Shaping a nanobody against a Flavobacterium sorting domain

A histidine lies on one strand of this site, in a patch that also offers tyrosine, leucine and valine side chains and a neighbouring loop. The target is a secretion system C-terminal sorting domain-containing protein from Flavobacterium sp., and the binder is a nanobody. All structures here are computer models, and all binding effects are predicted from them rather than measured.

Target sequence: MDGISYYPNPVKEELHLTWNLVANKLVKSIYLHDLNGRVLKTYSNLEHTSSYKISFFDYPQGTYLVVVQYNTNEQKTIKIVKK

Starting nanobody: QVQLVESGGGLVQAGGSLRLSCAASGSIDGIVRSGWYRQAPGKQRELVAAIIGEDFIIYADSVKGRFTLSRDNAKNTVYLQMNSLKPEDTAVYYCNVFNGGNYWGQGTQVTVSS

Predicted complex (target, then binder):
């Protein structure tokens, strides 16, 4: 179980996230945060998916936190650098 | 339904310490961000410290090295240890929990005298 794959990091325009669909552990939501703790974007209703693209085009250079939340409420936090 | 209850605020001399606590009255599932904000009179509410995801902690630059955020998941409680307090830390401190929806406490006053 490799969990969440993501590329590119650093990102210029689009971050691609991919994961395996596992019947009892589905990605439910993704939350994009800046380092001031603000939630910049929420992506929800992802239970039928195995991938998602996040546009970083409009965000300034810096470090961001992507929190992936499963339907079990388990979480994985990914640090992403925007160039 | 679920309420956040802050405690530990008060009046303290500059250089002193306070420990704020925030306890949830019930279970909040799927917490993504929890922490503390503050608002001084005439100013906008600003982040003090937050835990994002499982264990990534951020602090406002003005409090780094002086404040420590921690969480006790068994007690559904978040703590803010505030050391080396300054008059500019005077504000109402609000507990915040985000799980896709926002939960806010009523706030606790911290007053730091010179």

Numbering runs sequentially along each chain, with no antibody scheme applied. Mutations always belong to the binder. Each step alters the reference, the best design so far, and its mutations are kept only if the variant becomes the new reference.

Step 1 combines p.Gly30Ala, p.Ile58Tyr and p.Asn99Val. The backbone of Gly30 in CDR1 hydrogen-bonds to target Gln69, Ile58 in CDR2 rests against target Leu35 and Asn36, and Asn99 in CDR3 grazes target Tyr31. Is binding preserved?

Prediction: No, it is reduced. Tyr58 keeps the Leu35 contact and hydrogen-bonds to Asn36, but Ala30 loses the Gln69 bond and Val99 makes no lasting contact. The lost bond may outweigh the new one.

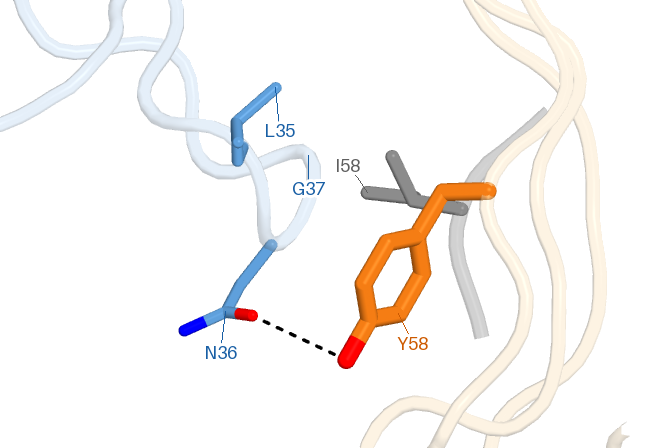
The p.Ile58Tyr mutation, with the old side chain gray, the new one orange, and target Leu35, Asn36 and Gly37 blue. Each close-up shows one of several predicted models, with close polar atoms joined by dashes; the text counts only contacts that most of the models share.

Step 2 makes p.Gly30Tyr, p.Ile31Arg and p.Gly53Val. Binder Gly30 and Ile31 form backbone hydrogen bonds with target Gln69 and Gln75, respectively, while Gly53 in CDR2 skims target Val67, Gln75 and Thr77. Does this set help, hurt or do neither?

Prediction: It hurts greatly, leaving no reliable bound model. Replacing two glycines with larger residues could crowd a close backbone approach.

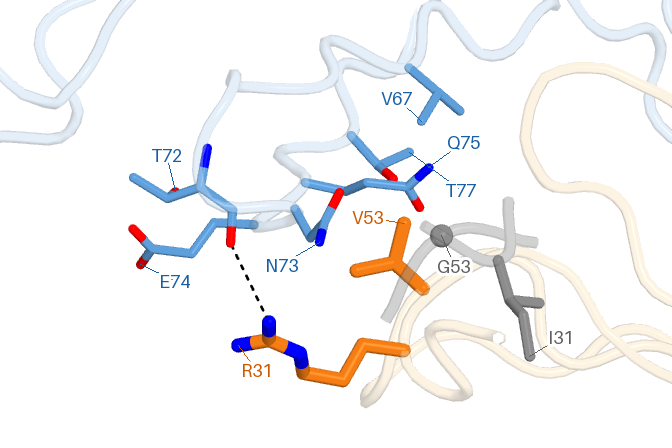
The p.Gly53Val and p.Ile31Arg mutations near target Val67, Gln75 and Thr77.

Step 3 brings p.Val32Thr, p.Phe56Leu and p.Gly100Asn. Val32 in CDR1 sits against target Tyr31 and Val67, Phe56 in CDR2 meets target Leu35 and Leu65, and Gly100 in CDR3 brushes target Tyr31. Is this an improvement or a liability?

Prediction: A serious liability, with the binder's placement now uncertain. Threonine puts a hydroxyl into a nonpolar contact and leucine removes a ring, but their effects cannot be separated.

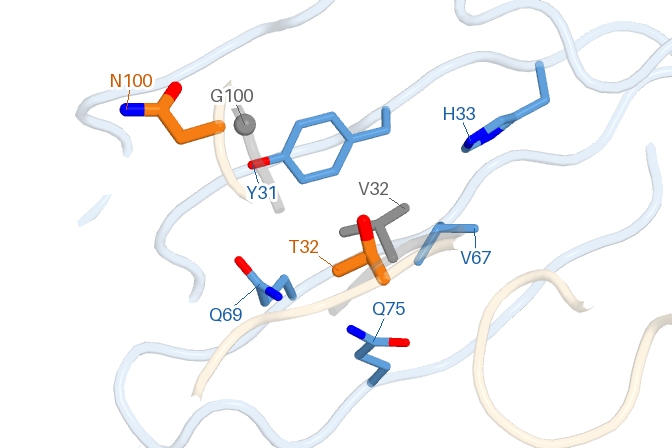
The p.Val32Thr and p.Gly100Asn variant laid onto the reference pose, near target Tyr31 and Val67.

Step 4 introduces p.Arg33Asn, p.Gly53Thr and p.Asn99Met. Arg33 in CDR1 hydrogen-bonds to the backbone of target Gly37, whereas binder Gly53 and Asn99 make only glancing contacts. Would the variant bind any differently?

Prediction: Yes, far more weakly. No dependable complex emerges. Asparagine may be too short to reach the target loop, and threonine may crowd position 53.

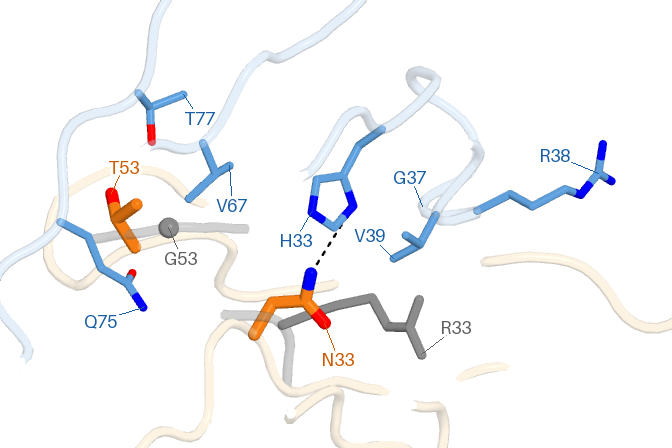
The p.Arg33Asn and p.Gly53Thr mutations near target His33, Gly37 and Val67.

Step 5 is p.Asp29Pro alone, at a CDR1 residue that just reaches target Asn73. Would it bind better or worse than the reference?

Prediction: Neither; about the same. Proline touches Asn73 just as lightly, suggesting that the aspartate's charge contributes little. The reference is unchanged.

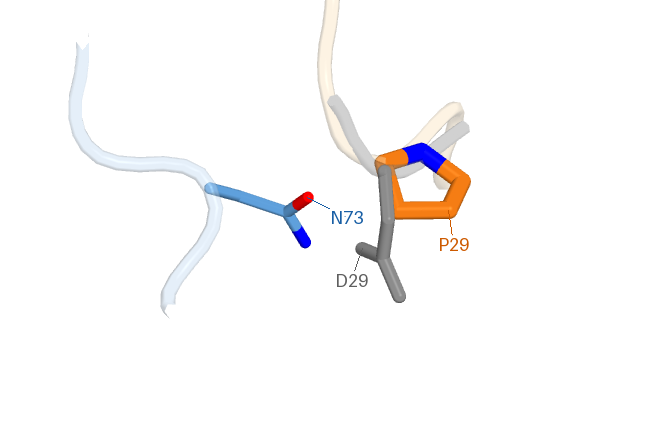
The p.Asp29Pro mutation beside target Asn73.

Step 6 alters CDR2 with p.Ile52His, p.Glu54Leu and p.Ile58Ser. Ile52 lies against target His33 and Leu65, Glu54 grazes target Gln75 and Thr77, and Ile58 covers target Leu35 and Asn36. Does binding survive?

Prediction: It is sharply reduced, and the binding mode is unresolved. Making both isoleucines polar plausibly spoils the packing against the target's leucines.

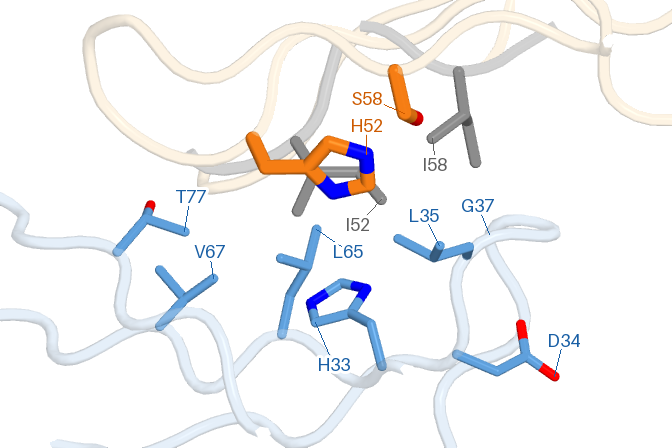
The p.Ile52His and p.Ile58Ser mutations near target His33, Leu35 and Leu65.

Step 7 joins p.Asp29Leu, p.Arg33Pro and p.Ile58Val. The original residues, in turn, brush target Asn73, bond to the target Gly37 backbone and rest on target Leu35 and Asn36. How does this set rate: helpful, harmful or neutral?

Prediction: Very harmful, with no convincing complex. Proline cannot supply arginine's hydrogen bond and may distort the binder's backbone, though the other mutations could contribute.

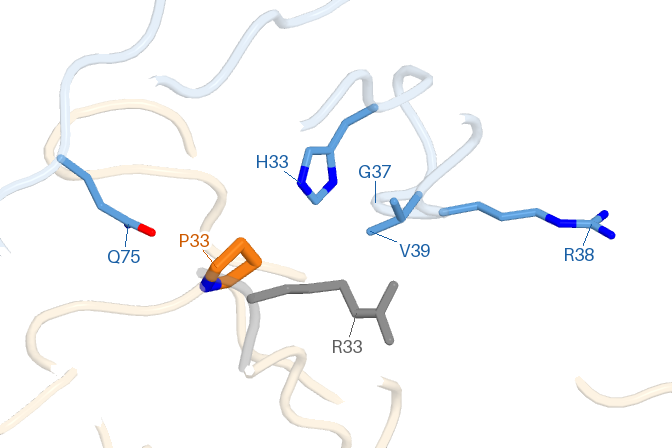
The p.Arg33Pro mutation near target His33 and Gly37.

Step 8 tests p.Glu54Thr, where the glutamate only skims target Gln75 and Thr77. Does it improve binding, or is it a liability?

Prediction: Neither; it is neutral. Threonine makes the same faint contacts, so neither side chain seems well engaged. The reference stays.

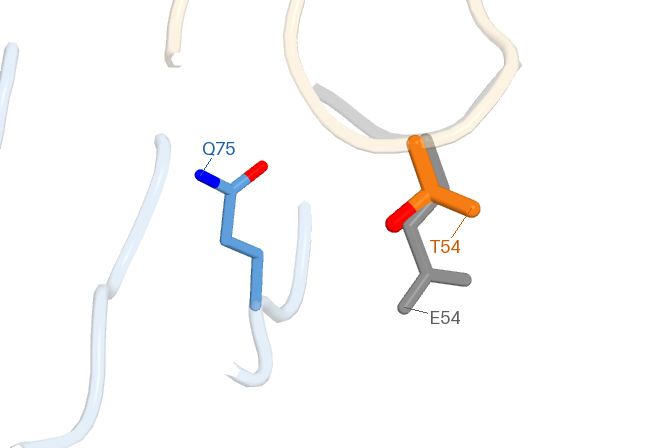
The p.Glu54Thr mutation beside target Gln75.

Step 9 combines p.Asp29Pro, p.Glu54Asp and p.Phe56Val. Binder Asp29 and Glu54 have slight contacts with the target strand running through Asn73 and Gln75, while Phe56 leans on target Leu35 and Leu65. Would binding change?

Prediction: Yes, it is stronger, and this variant becomes the reference. Asp54 hydrogen-bonds to Gln75, Val56 meets Leu65 and target Thr77, and Pro29 still grazes Asn73. The shorter acid may place its carboxylate better than glutamate does, but no variant isolates it.

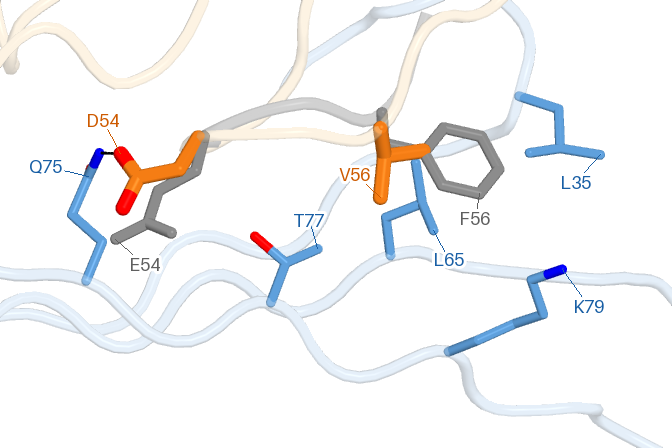
The p.Phe56Val and p.Glu54Asp mutations near target Leu65, Gln75 and Thr77.

Step 10 makes p.Ile52Val, p.Phe98Tyr and p.Asn99Lys. Ile52 contacts target His33 and Leu65, Phe98 in CDR3 lies on target Tyr31 and Val39, and Asn99 brushes that same tyrosine. Is the variant better or worse at binding?

Prediction: Better than the reference, which it replaces. Val52 and Tyr98 keep the earlier packing, Val52 adds a backbone hydrogen bond with target Thr77, and Lys99 has no stable partner. Binder framework Tyr37 now bonds to the target Gly37 backbone, and Asp54 adds packing and a bond to the backbone of target Gln75. The smaller valine may let the chains settle closer, although credit belongs to the set.

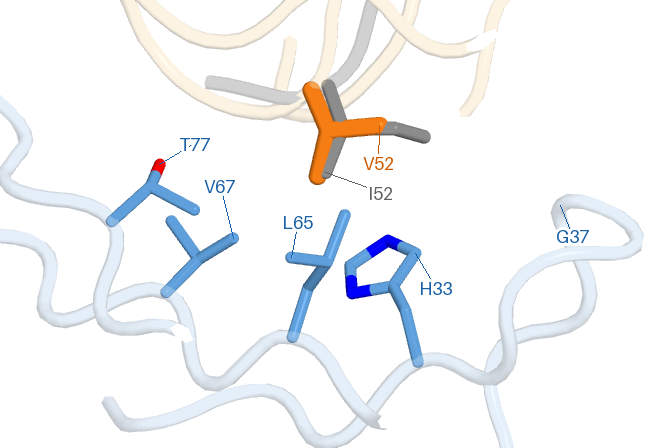
The p.Ile52Val mutation near target His33, Leu65 and Thr77.

Step 11 tries p.Tyr98His, replacing the ring that spans target Tyr31 and Val39. Is binding preserved?

Prediction: No, it falls. His98 retains Val39 but loses Tyr31. A smaller, more polar ring probably covers this patch less well than the six-membered rings of phenylalanine and tyrosine.

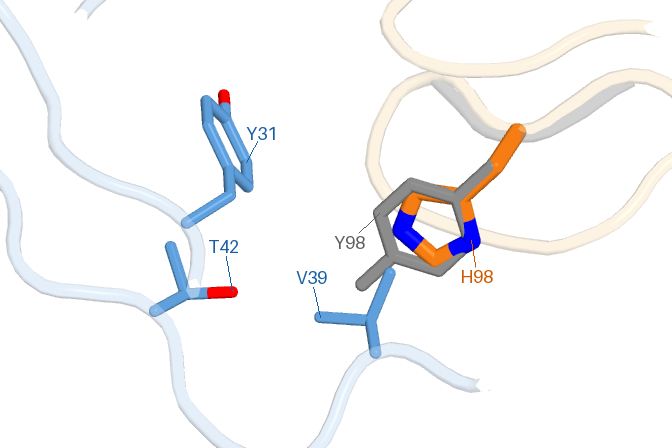
The p.Tyr98His mutation near target Tyr31 and Val39.

Step 12 is p.Val56Phe, returning the starting residue to a position where valine touches target Leu65 and Thr77. Does it help, hurt or leave things level?

Prediction: It helps greatly, giving a new reference. Phe56 keeps both contacts and extends to target Lys79, while binder framework Tyr37 and Leu47 gain packing against target Gly37. The broad ring likely covers nonpolar surface beyond valine's reach, including the stem of the lysine. This suggests that step 9 gained despite its valine.

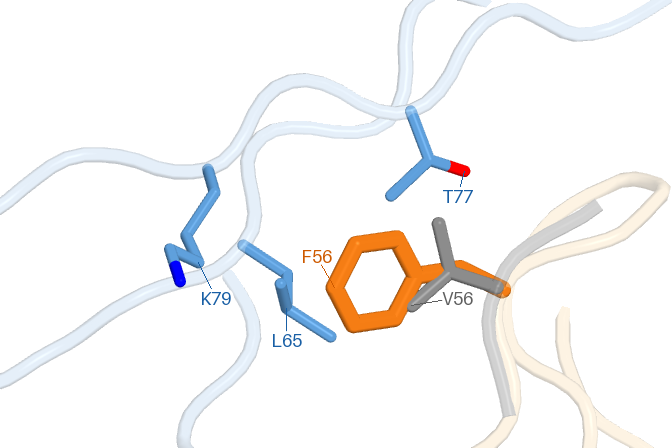
The p.Val56Phe mutation near target Leu65, Thr77 and Lys79.

Step 13 examines p.Arg33His. In the current reference, binder Arg33 both lies against and hydrogen-bonds to target His33, besides bonding to the target Gly37 backbone. Is histidine an improvement or a liability?

Prediction: A liability. It keeps both interactions with target His33 but loses the Gly37 bond. Binder Tyr37 and Leu47 also lose their packing on Gly37, and Asp54 loses its bond to the target Gln75 side chain. Arginine's reach appears to help seat the wider interface.

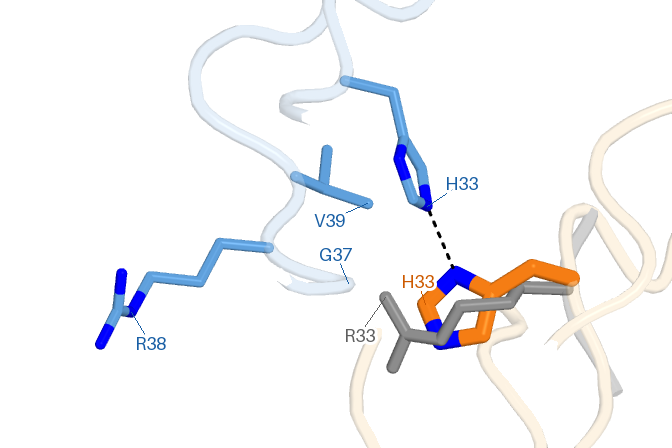
The p.Arg33His mutation near target His33 and Gly37.

Step 14 applies p.Gly30Asp, p.Val32Asp and p.Val52Met. Gly30 bonds to target Gln69, Val32 rests on target Tyr31, and Val52 meets target His33, Leu65 and Thr77. Would the variant bind differently?

Prediction: Yes, much more weakly, without a trustworthy pose. A charge at the nonpolar Val32 contact could be costly, as could extra bulk at the other positions.

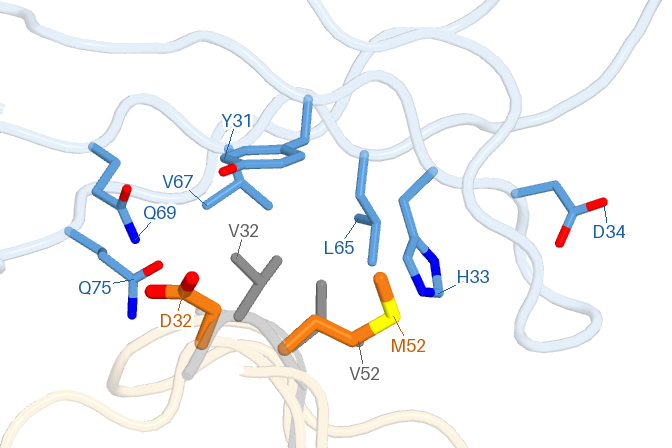
The p.Val52Met and p.Val32Asp variant laid onto the reference pose, near target Tyr31, His33 and Leu65.

Step 15 groups p.Pro29Met, p.Arg33Lys and p.Gly53Ser. Pro29 now rests against target Asn73, Arg33 links target His33 and Gly37, and Gly53 skims target Val67, Gln75 and Thr77. Would binding be better or worse?

Prediction: Far worse than the reference, with no secure placement. Lysine keeps the charge but lacks arginine's flat, hydrogen-bonding head; the loss of glycine could matter as much.

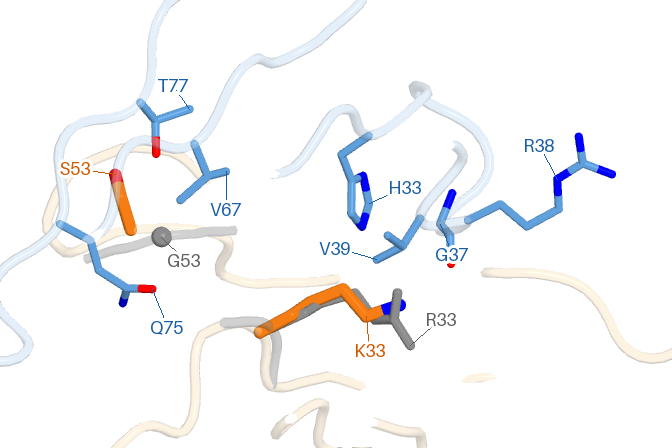
The p.Arg33Lys and p.Gly53Ser variant laid onto the reference pose, near target His33, Gly37 and Val67.

Step 16 uses p.Arg33Ser, p.Asp54Leu and p.Tyr98Ser. Arg33 engages target His33 and Gly37, Asp54 bonds to the side chain and backbone of target Gln75, and Tyr98 covers target Tyr31 and Val39. Is binding maintained?

Prediction: No, it drops steeply, and no reliable complex forms. The serines probably cannot span their predecessors' contacts, and leucine's side chain cannot hydrogen-bond.

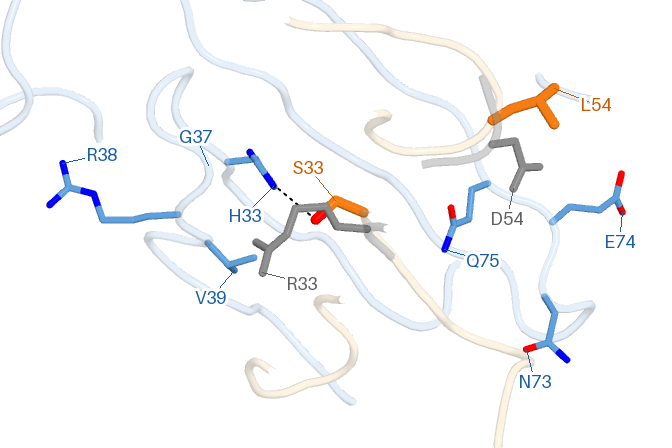
The p.Arg33Ser and p.Asp54Leu mutations near target His33, Gly37 and Gln75.

Step 17 combines p.Arg33Tyr, p.Asp54Gln and p.Phe56Leu. Arg33 holds target His33 and Gly37, Asp54 holds target Gln75, and Phe56 lies across target Leu65, Thr77 and Lys79. Helpful, harmful or neutral?

Prediction: Very harmful, leaving the pose in doubt. Tyrosine and glutamine can hydrogen-bond, but perhaps not in the required geometry, and leucine offers less surface than phenylalanine.

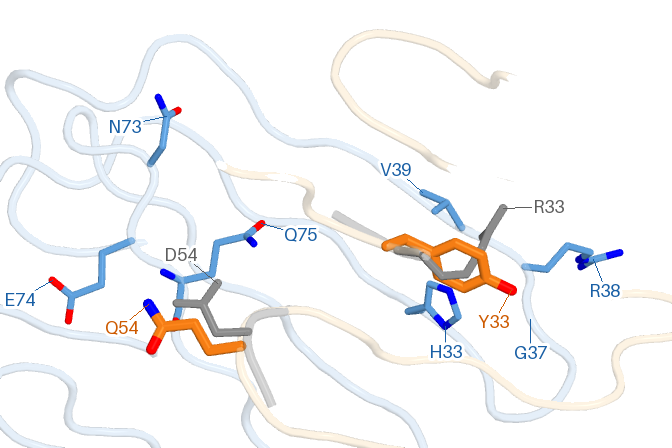
The p.Arg33Tyr and p.Asp54Gln variant laid onto the reference pose, near target His33, Gly37 and Gln75.

Step 18 makes p.Gly53Thr, p.Phe56Leu and p.Tyr98Phe. Gly53 passes close to target Val67, Gln75 and Thr77, Phe56 covers target Leu65, Thr77 and Lys79, and Tyr98 meets target Tyr31 and Val39. Improvement or liability?

Prediction: A major liability, with no credible bound arrangement. Phe98 makes the same packing contacts as tyrosine in earlier designs, so suspicion falls more on positions 53 and 56.

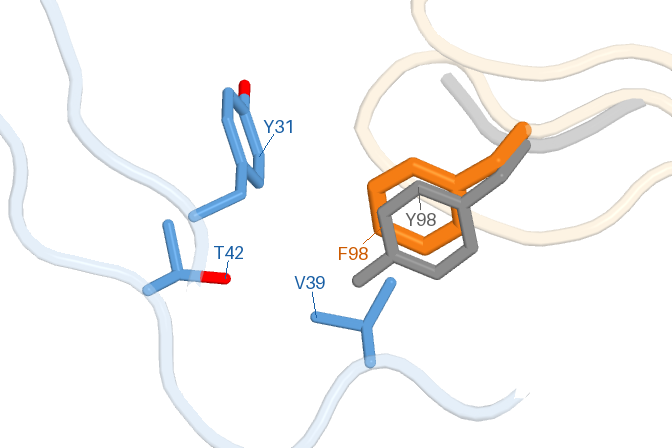
The p.Tyr98Phe variant laid onto the reference pose, near target Tyr31 and Val39.

The best design is the reference from step 12, which has a confidently modelled interface and is predicted to bind far better than the start. It carries p.Asp29Pro, p.Ile52Val, p.Glu54Asp, p.Phe98Tyr and p.Asn99Lys, with Phe56 restored.

Final nanobody: QVQLVESGGGLVQAGGSLRLSCAASGSIPGIVRSGWYRQAPGKQRELVAAIVGDDFIIYADSVKGRFTLSRDNAKNTVYLQMNSLKPEDTAVYYCNVYKGGNYWGQGTQVTVSS

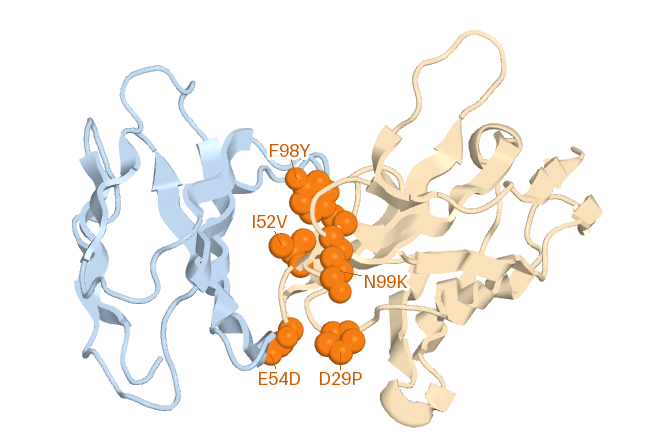
The final complex, with the target pale blue, the binder pale orange, and side chains that differ from the start as orange spheres.

For this target, the predictions most clearly favor three binder residues, each tested singly: arginine at 33 to bridge target His33 and Gly37, phenylalanine at 56 across target Leu65, Thr77 and Lys79, and a six-membered aromatic ring at 98 over target Tyr31 and Val39. Combined mutations also support aspartate at 54 for target Gln75 and branched nonpolar residues at 32, 52 and 58. The backbone bonds at 30 and 31 and the framework contacts of Tyr37 and Leu47 complete the modelled interface, while 29 and 99 appear more permissive.

The predictions disfavor histidine at 33 or 98 and valine in place of Phe56. Replacing Gly30 or Gly53, putting leucine at 56, or making the nonpolar contacts polar also looks risky, though those changes appear only alongside other mutations.